Scientist: The target is a CdiI immunity protein domain-containing protein, with this sequence: MPVQKYKKYYTLMFDQNKELFDHFAKIHHGYQADPSAWSDQFHQVGQDIKDVMRDWERRLCSGTERGHYAQYSSKLAEKFWLEIKQEFPLIDEVGLIKKQLAHSRLLKK

The starting minibinder is: SLIEELVRELREYMRRNRDPAEVRAFLRRLLRRFARESADPAAYERLFRRLFRAYREFAARQLEELLEQQ

Predicted structure:
């Protein structure tokens, strides 16, 4: 069965970094239930996670950055992050300080 | 420090073993060894992050080789 490029890269990212992502999944779950108790781990390990995700996004898009494919590259990145957010819905909160989080949460309501 | 020693052990292991799954298994063993010797959760987290940063450098090179073969 053919696999879309963004799903292939997503799967490889997880497979190559399984323990890191499994560790962050526990932290992410804890943060959802009790942000104050898990905030330090969430933002620290989450930074490592986002670094990996950005590296893989860059790899995903690099082969399609030739002229005519700029719009296609943007769509690949969008789908890649949608896959990520299905697993880690709070990923965008990584790196935000308390004031930024309060503002961000108000806008999402 | 103990954290620096364990990171060095992982780097040496990665020089001898090219299988990322075996390297991750060794990394898990280092974490378990640290957890038996220390009850400091912050230090454990620092070790975890250091080990996976070193592993990430290794894994990136292995992936580049795989993608170049395609």
């Amino acid at each position: 069965m053919p696999v879309q490029k963004y799903k292939k890269y997503y799967t490889l990212m997880f497979d190559q970094n399984k323990e890191l992502f499994d560790h962050f999944a526990k932290i992410h779950h804890g943060y959802q239930a009790d942000p104050s108790a898990w905030s330090d781990q969430f933002h620290q390990v989450g930074q490592d996670i986002k670094d990996v995700m950005r590296d893989w996004e860059r790899r995903l898009c690099s082969g399609t950055e030739r002229g005519h494919y700029a719009q296609y590259s943007s769509k690949l990145a969008e789908k890649f992050w949608l896959e990520i957010k299905q697993e880690f819905p709070l990923i965008d909160e990584v790196g935000l300080i308390k004031k930024q989080l309060a503002h961000s949460r108000l806008l999402k309501k | 420090s103990l954290i620096e020693e364990l990171v060095r052990e992982l780097r040496e292991y990665m020089r001898r073993n090219r299988d990322p799954a075996e390297v991750r298994a060794f990394l898990r063993r280092l974490l378990r060894r640290f957890a038996r010797e220390s009850a400091d959760p912050a230090a454990y987290e620092r070790l975890f992050r250091r080990l996976f940063r070193a592993y990430r450098e290794f894994a990136a090179r292995q992936l580049e080789e795989l993608l170049e073969q395609q």

Colleague: Nothing here was measured; all structures and effects on binding are a model's predictions.

Scientist: The binder's Leu66, in helix 3, has no lasting contact with the target. How is binding affected by L66Q?

Colleague: Negatively, the model predicts. It can't place this variant reliably on the target, and the contacts don't explain why. The starting design remains the incumbent.

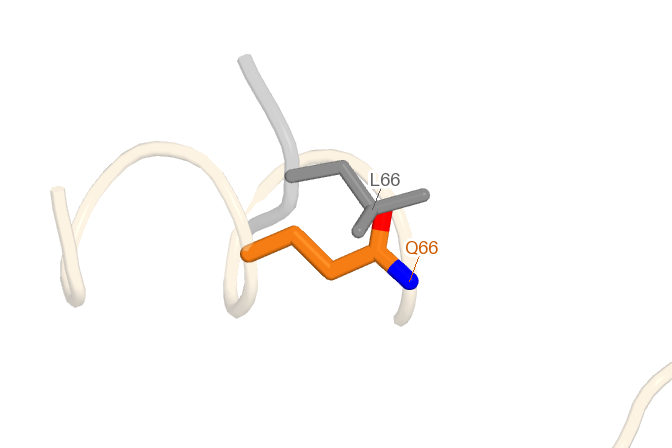
L66Q overlaid on the incumbent's pose, with the old side chain gray, the new one orange, and no target residue (blue in these close-ups) near enough to draw. These views use one predicted model apiece and draw its polar contacts as dashes; a bond that most other predictions lack is treated as absent in the text.

Scientist: In helix 3, Arg49 meets the target's Gln44 and Val45, hydrogen-bonds to the Gln44 backbone and forms a salt bridge with Asp48. Ala59 makes no regular contact. Do R49Q and A59N together favour or disfavour binding?

Colleague: They strongly disfavour predicted binding, leaving no dependable pose. Neutral glutamine can't keep the salt bridge, though either change could be responsible.

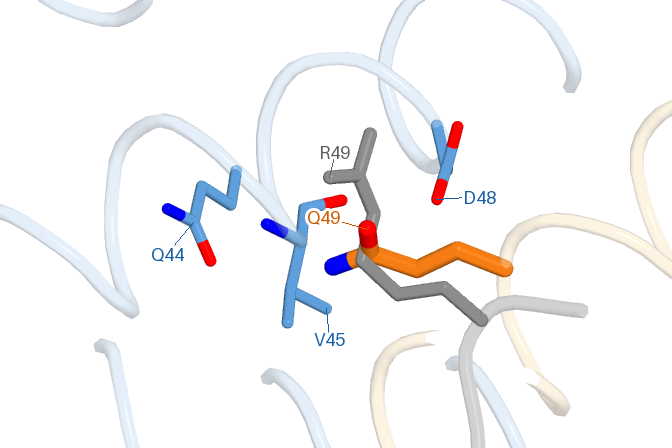
R49Q beside the target's Gln44, Val45 and Asp48.

Scientist: Arg46, in the same helix, doesn't consistently touch the target. If the incumbent acquires R46E, which way would binding move?

Colleague: Sharply downward, most likely, and the pose becomes uncertain. No lost contact accounts for that. Reversing the charge might disturb the helix or repel the target's acidic surface.

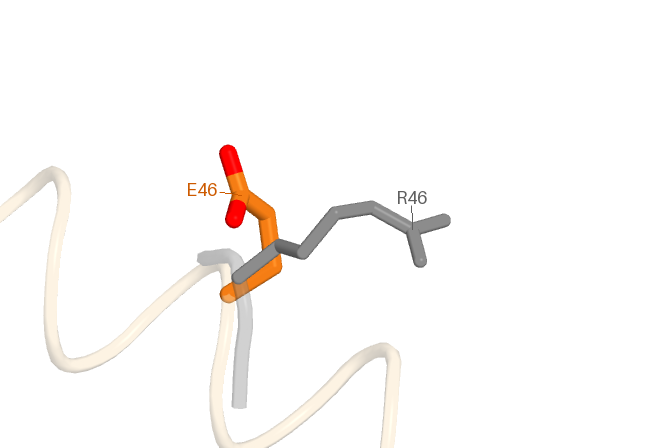
R46E, with no target residue near enough to draw.

Scientist: Pro20, in helix 2, grazes the target's Gln16, while Arg53, in helix 3, forms a salt bridge with its Asp48. What do P20S and R53G do to binding?

Colleague: They weaken it greatly in the prediction, with no clear placement. Glycine removes the charge and tends to loosen helices, but the serine may contribute too.

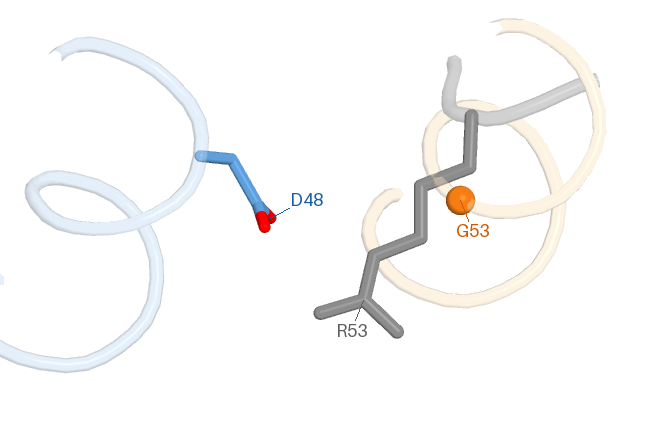
R53G beside the target's Asp48.

Scientist: Arg24, in helix 2, hydrogen-bonds to the target's Asp15 backbone and lies against Glu19 in a salt bridge. Does R24M, combined with R53A at the bridge to the target's Asp48, favour binding?

Colleague: It is predicted to disfavour it heavily, and docking is unresolved. Alanine suits helices, but neither replacement can pair with an acid, so the lost charges are plausible causes.

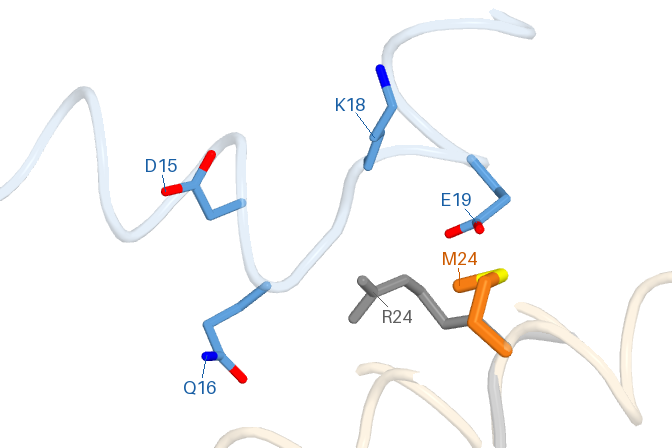
R24M overlaid on the incumbent's pose, near the target's Asp15, Gln16 and Glu19.

Scientist: In helix 3, Phe52 rests against the target's Glu19 and Leu20, and Arg56 against its Val52. Where would F52L with R56M take binding?

Colleague: Far downward, by prediction, without a trustworthy pose. Leucine offers less surface than the ring, and methionine drops a charge near target acids. Either could matter.

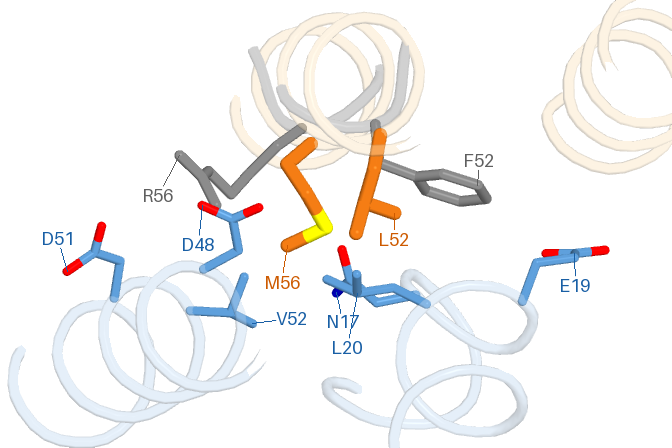
F52L and R56M overlaid on the incumbent's pose, near the target's Glu19, Leu20, Asp51 and Val52.

Scientist: How is binding affected by R49H with L67M? Arg49 holds the target's Gln44, Val45 and Asp48, while Leu67, late in helix 3, brushes its Tyr9.

Colleague: Very negatively, the model suggests, and it finds no settled arrangement. Histidine is shorter and mostly neutral, so probably a poor partner for Asp48. The methionine's share is unknown.

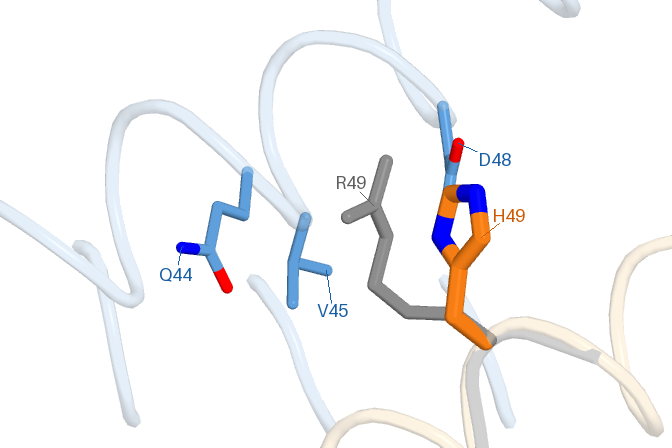
R49H overlaid on the incumbent's pose, near the target's Gln44, Val45 and Asp48.

Scientist: Does R49I alone, at that same contact with the target's Gln44, Val45 and Asp48, favour or disfavour binding?

Colleague: It strongly disfavours modelled binding, with no reliable pose. This isolates position 49. Isoleucine offers a nonpolar surface but no side-chain hydrogen bond or salt bridge, so arginine's charged tip probably matters.

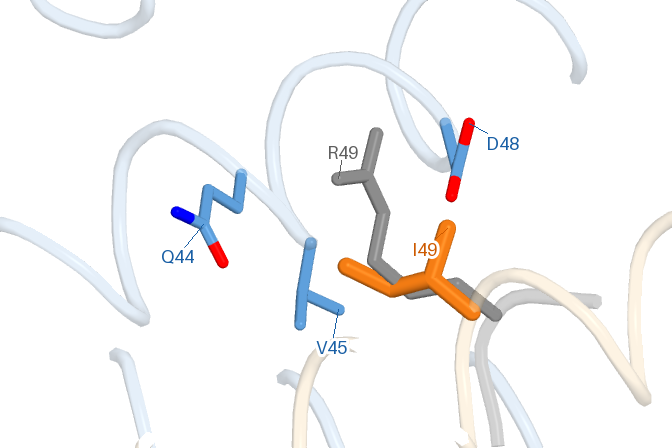
R49I beside the target's Gln44, Val45 and Asp48.

Scientist: Suppose the incumbent takes P20L, where proline skims the target's Gln16, plus R49H at the bridge to its Asp48. Which way does binding go?

Colleague: Steeply down, most likely, with placement again in doubt. Both histidine variants fare badly, which points toward losing Arg49 but doesn't clear the leucine.

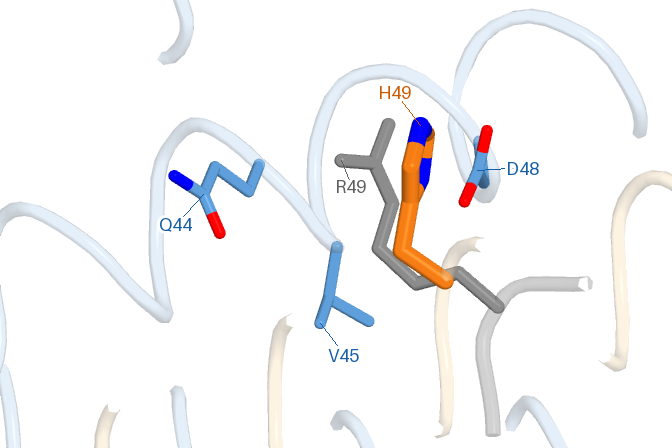
R49H beside the target's Gln44, Val45 and Asp48.

Scientist: Arg24 engages the target's Asp15 and Glu19, and Arg56 leans on its Val52. What is the effect of R24E with R56F?

Colleague: A large predicted loss, and no credible pose. The new glutamate may repel Glu19, while phenylalanine puts an uncharged ring near other target acids. Their effects can't be separated.

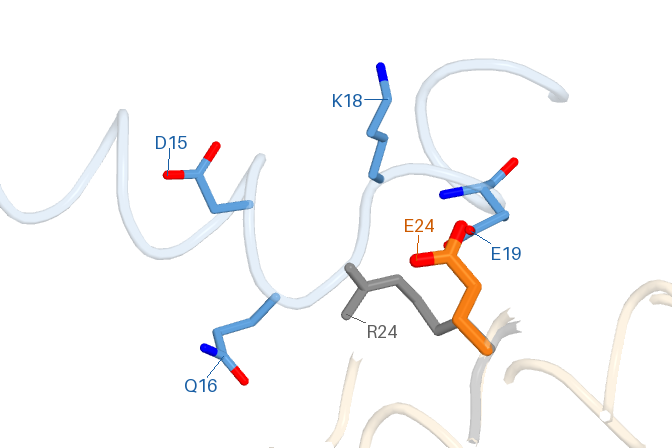
R24E overlaid on the incumbent's pose, near the target's Asp15, Gln16 and Glu19.

Scientist: Tyr55, in helix 3, lies against the target's Gln16 and hydrogen-bonds to its backbone. Is Y55G favourable for binding?

Colleague: It is computed to be highly unfavourable, and the complex is poorly defined. Glycine gives up both ring and hydroxyl, and may destabilize the helix as well.

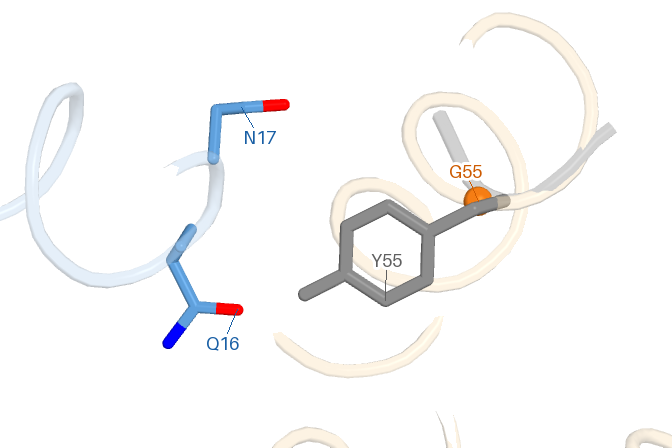
Y55G overlaid on the incumbent's pose, near the target's Gln16 and Asn17.

Scientist: Arg49 and Arg53 both pair with the target's Asp48. With R49S and R53H, where would binding head?

Colleague: Far lower, the model expects, with no firm placement. Both replacements are shorter and largely uncharged, probably leaving Asp48 without a partner.

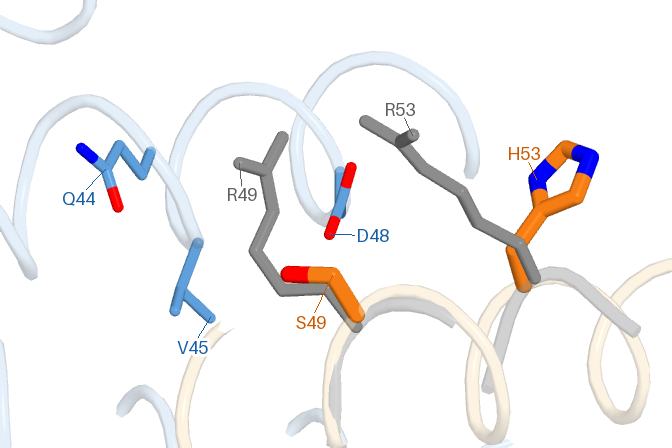
R49S and R53H overlaid on the incumbent's pose, near the target's Gln44, Val45 and Asp48.

Scientist: Glu45, in helix 3, hydrogen-bonds to the target's His23, while Ala59 has no stable partner. How does binding respond to E45Q with A59E?

Colleague: Very negatively, in the prediction, and the pose is unclear. Glutamine can still hydrogen-bond, so the contacts offer no simple explanation. Removing one negative charge or adding the other could be responsible.

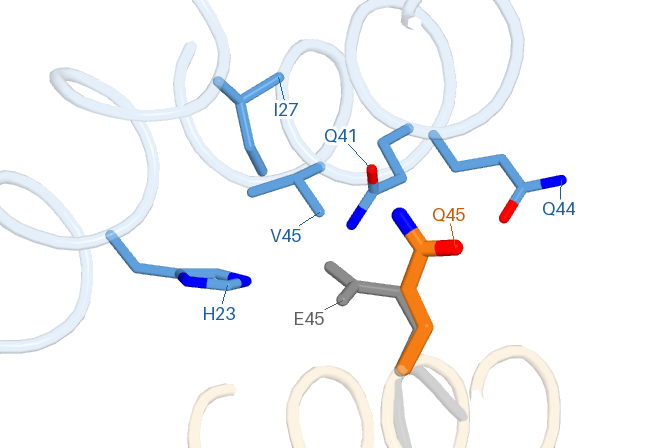
E45Q overlaid on the incumbent's pose, near the target's His23, Gln41 and Val45.

Scientist: Phe52 covers the target's Glu19 and Leu20, and Leu63, in helix 3, sits against its Trp56 and Arg59. Do F52R and L63K favour binding?

Colleague: They greatly disfavour predicted binding, yielding no convincing pose. Both put charges into nonpolar contacts, which is probably costly, and the lysine may also repel Arg59.

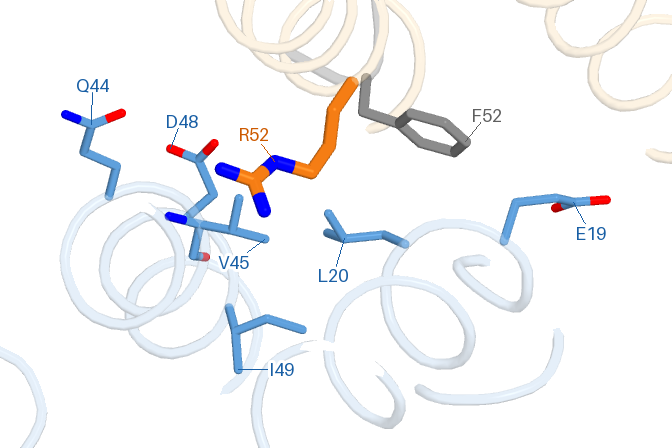
F52R overlaid on the incumbent's pose, near the target's Glu19, Leu20 and Asp48.

Scientist: If the incumbent gains only R24I, where arginine bonds with the target's Asp15 backbone and Glu19, which way would binding move?

Colleague: Sharply downward, most likely, with no secure placement. This isolates position 24, and suggests that a short, branched hydrocarbon can't replace arginine's reach and polar bonds.

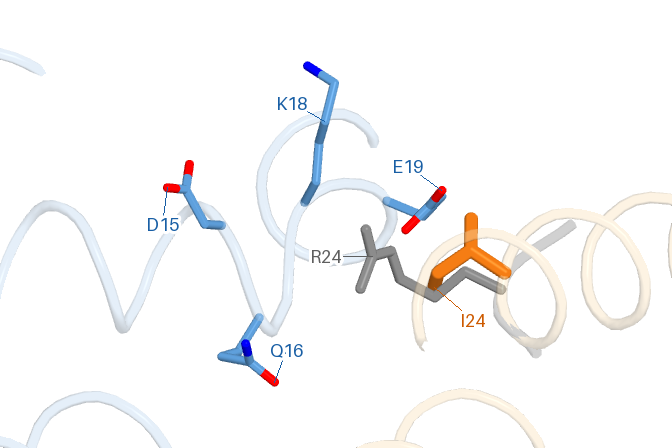
R24I overlaid on the incumbent's pose, near the target's Asp15, Gln16 and Glu19.

Scientist: How is binding affected by L63I, where leucine meets the target's Trp56 and Arg59?

Colleague: Very positively, the model predicts. Ile63 keeps both contacts and also reaches the target's Gln16. It stays nonpolar but branches nearer the backbone, which probably fits this patch better. This variant becomes the incumbent.

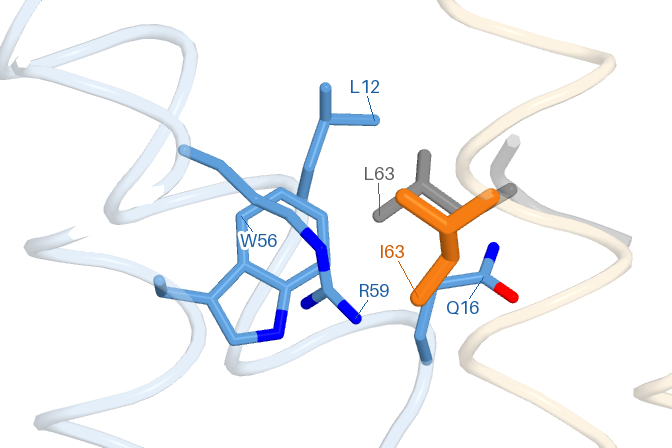
L63I beside the target's Leu12, Gln16, Trp56 and Arg59.

Scientist: In helix 3 of that design, Phe48 lies against the target's Leu20 and His23, and Glu64 forms a salt bridge with its Arg59. Do F48I and E64D favour or disfavour binding?

Colleague: They favour predicted binding, and both join Ile63 in the incumbent. Each new residue keeps its predecessor's partners. Elsewhere, the binder's Leu31 now meets the target's Glu19, and Glu45 meets its Gln41. Arg24 stops resting on the target's Glu19 and trades hydrogen bonds to the Asp15 and Gln16 backbones for one to the Gln16 side chain. Smaller side chains may let the binder settle differently, but neither change can take the credit alone.

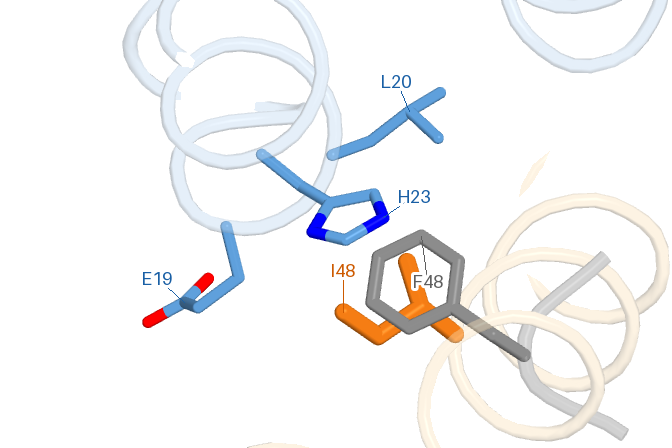
F48I beside the target's Glu19, Leu20 and His23.

Scientist: Arg24 now touches and hydrogen-bonds to the target's Gln16, while Phe52 contacts its Asn17, Glu19 and Leu20. Where would R24K with F52Y move binding?

Colleague: Far downward, by prediction. Lys24 still touches Gln16 but loses the hydrogen bond. Tyr52 keeps the ring's contacts and adds hydrogen bonds to Glu19 and its backbone. Arginine's broader bonding tip may be needed, or burying the hydroxyl may cost more than those bonds repay. The incumbent stays.

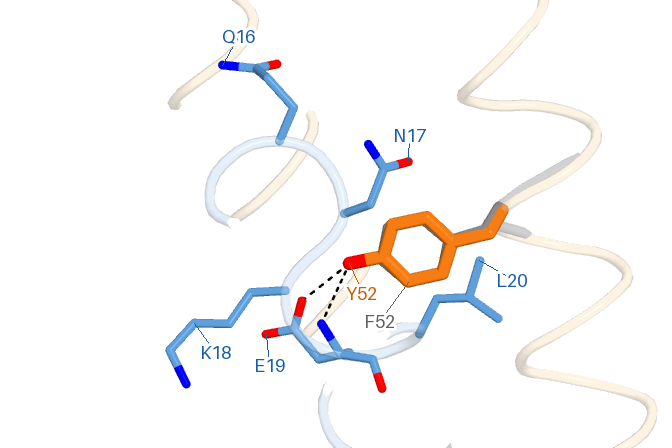
F52Y beside the target's Asn17, Glu19 and Leu20.

Scientist: Which design comes out best overall?

Colleague: The one carrying F48I, L63I and E64D. Its modelled interface is confident, and its predicted binding is far better than the start's: SLIEELVRELREYMRRNRDPAEVRAFLRRLLRRFARESADPAAYERLIRRLFRAYREFAARQIDELLEQQ

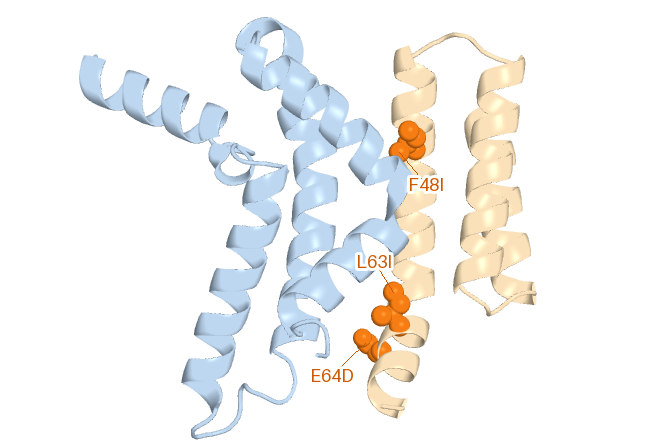
The final complex, with the target pale blue, the binder pale orange and side chains that differ from the start as orange spheres.

Scientist: So what does this target want from a binder?

Colleague: The predictions favor long, positive side chains facing its acids: Arg49 and Arg53 at the target's Asp48, Arg28 at its Glu19, and Arg56 at its Asp55. They also favor Arg24 and Tyr55 hydrogen-bonding to its Gln16. Single changes support Arg24, Arg49 and Tyr55; the other arginines rest on paired changes or contacts alone.

Nonpolar contacts come from Ile63 against the target's Trp56, the clearest gain, and from Ile48 and Phe52 around its Leu20. Binder acids complete the interface, with Glu45 at the target's His23 and Asp64 at its Arg59.

The predictions argue against stripping those arginines, putting glycine in helix 3, or adding charge at positions 52 and 63. Extra hydrogen bonds don't guarantee a gain, and even Arg46 and Leu66, without lasting target contacts, aren't free to change.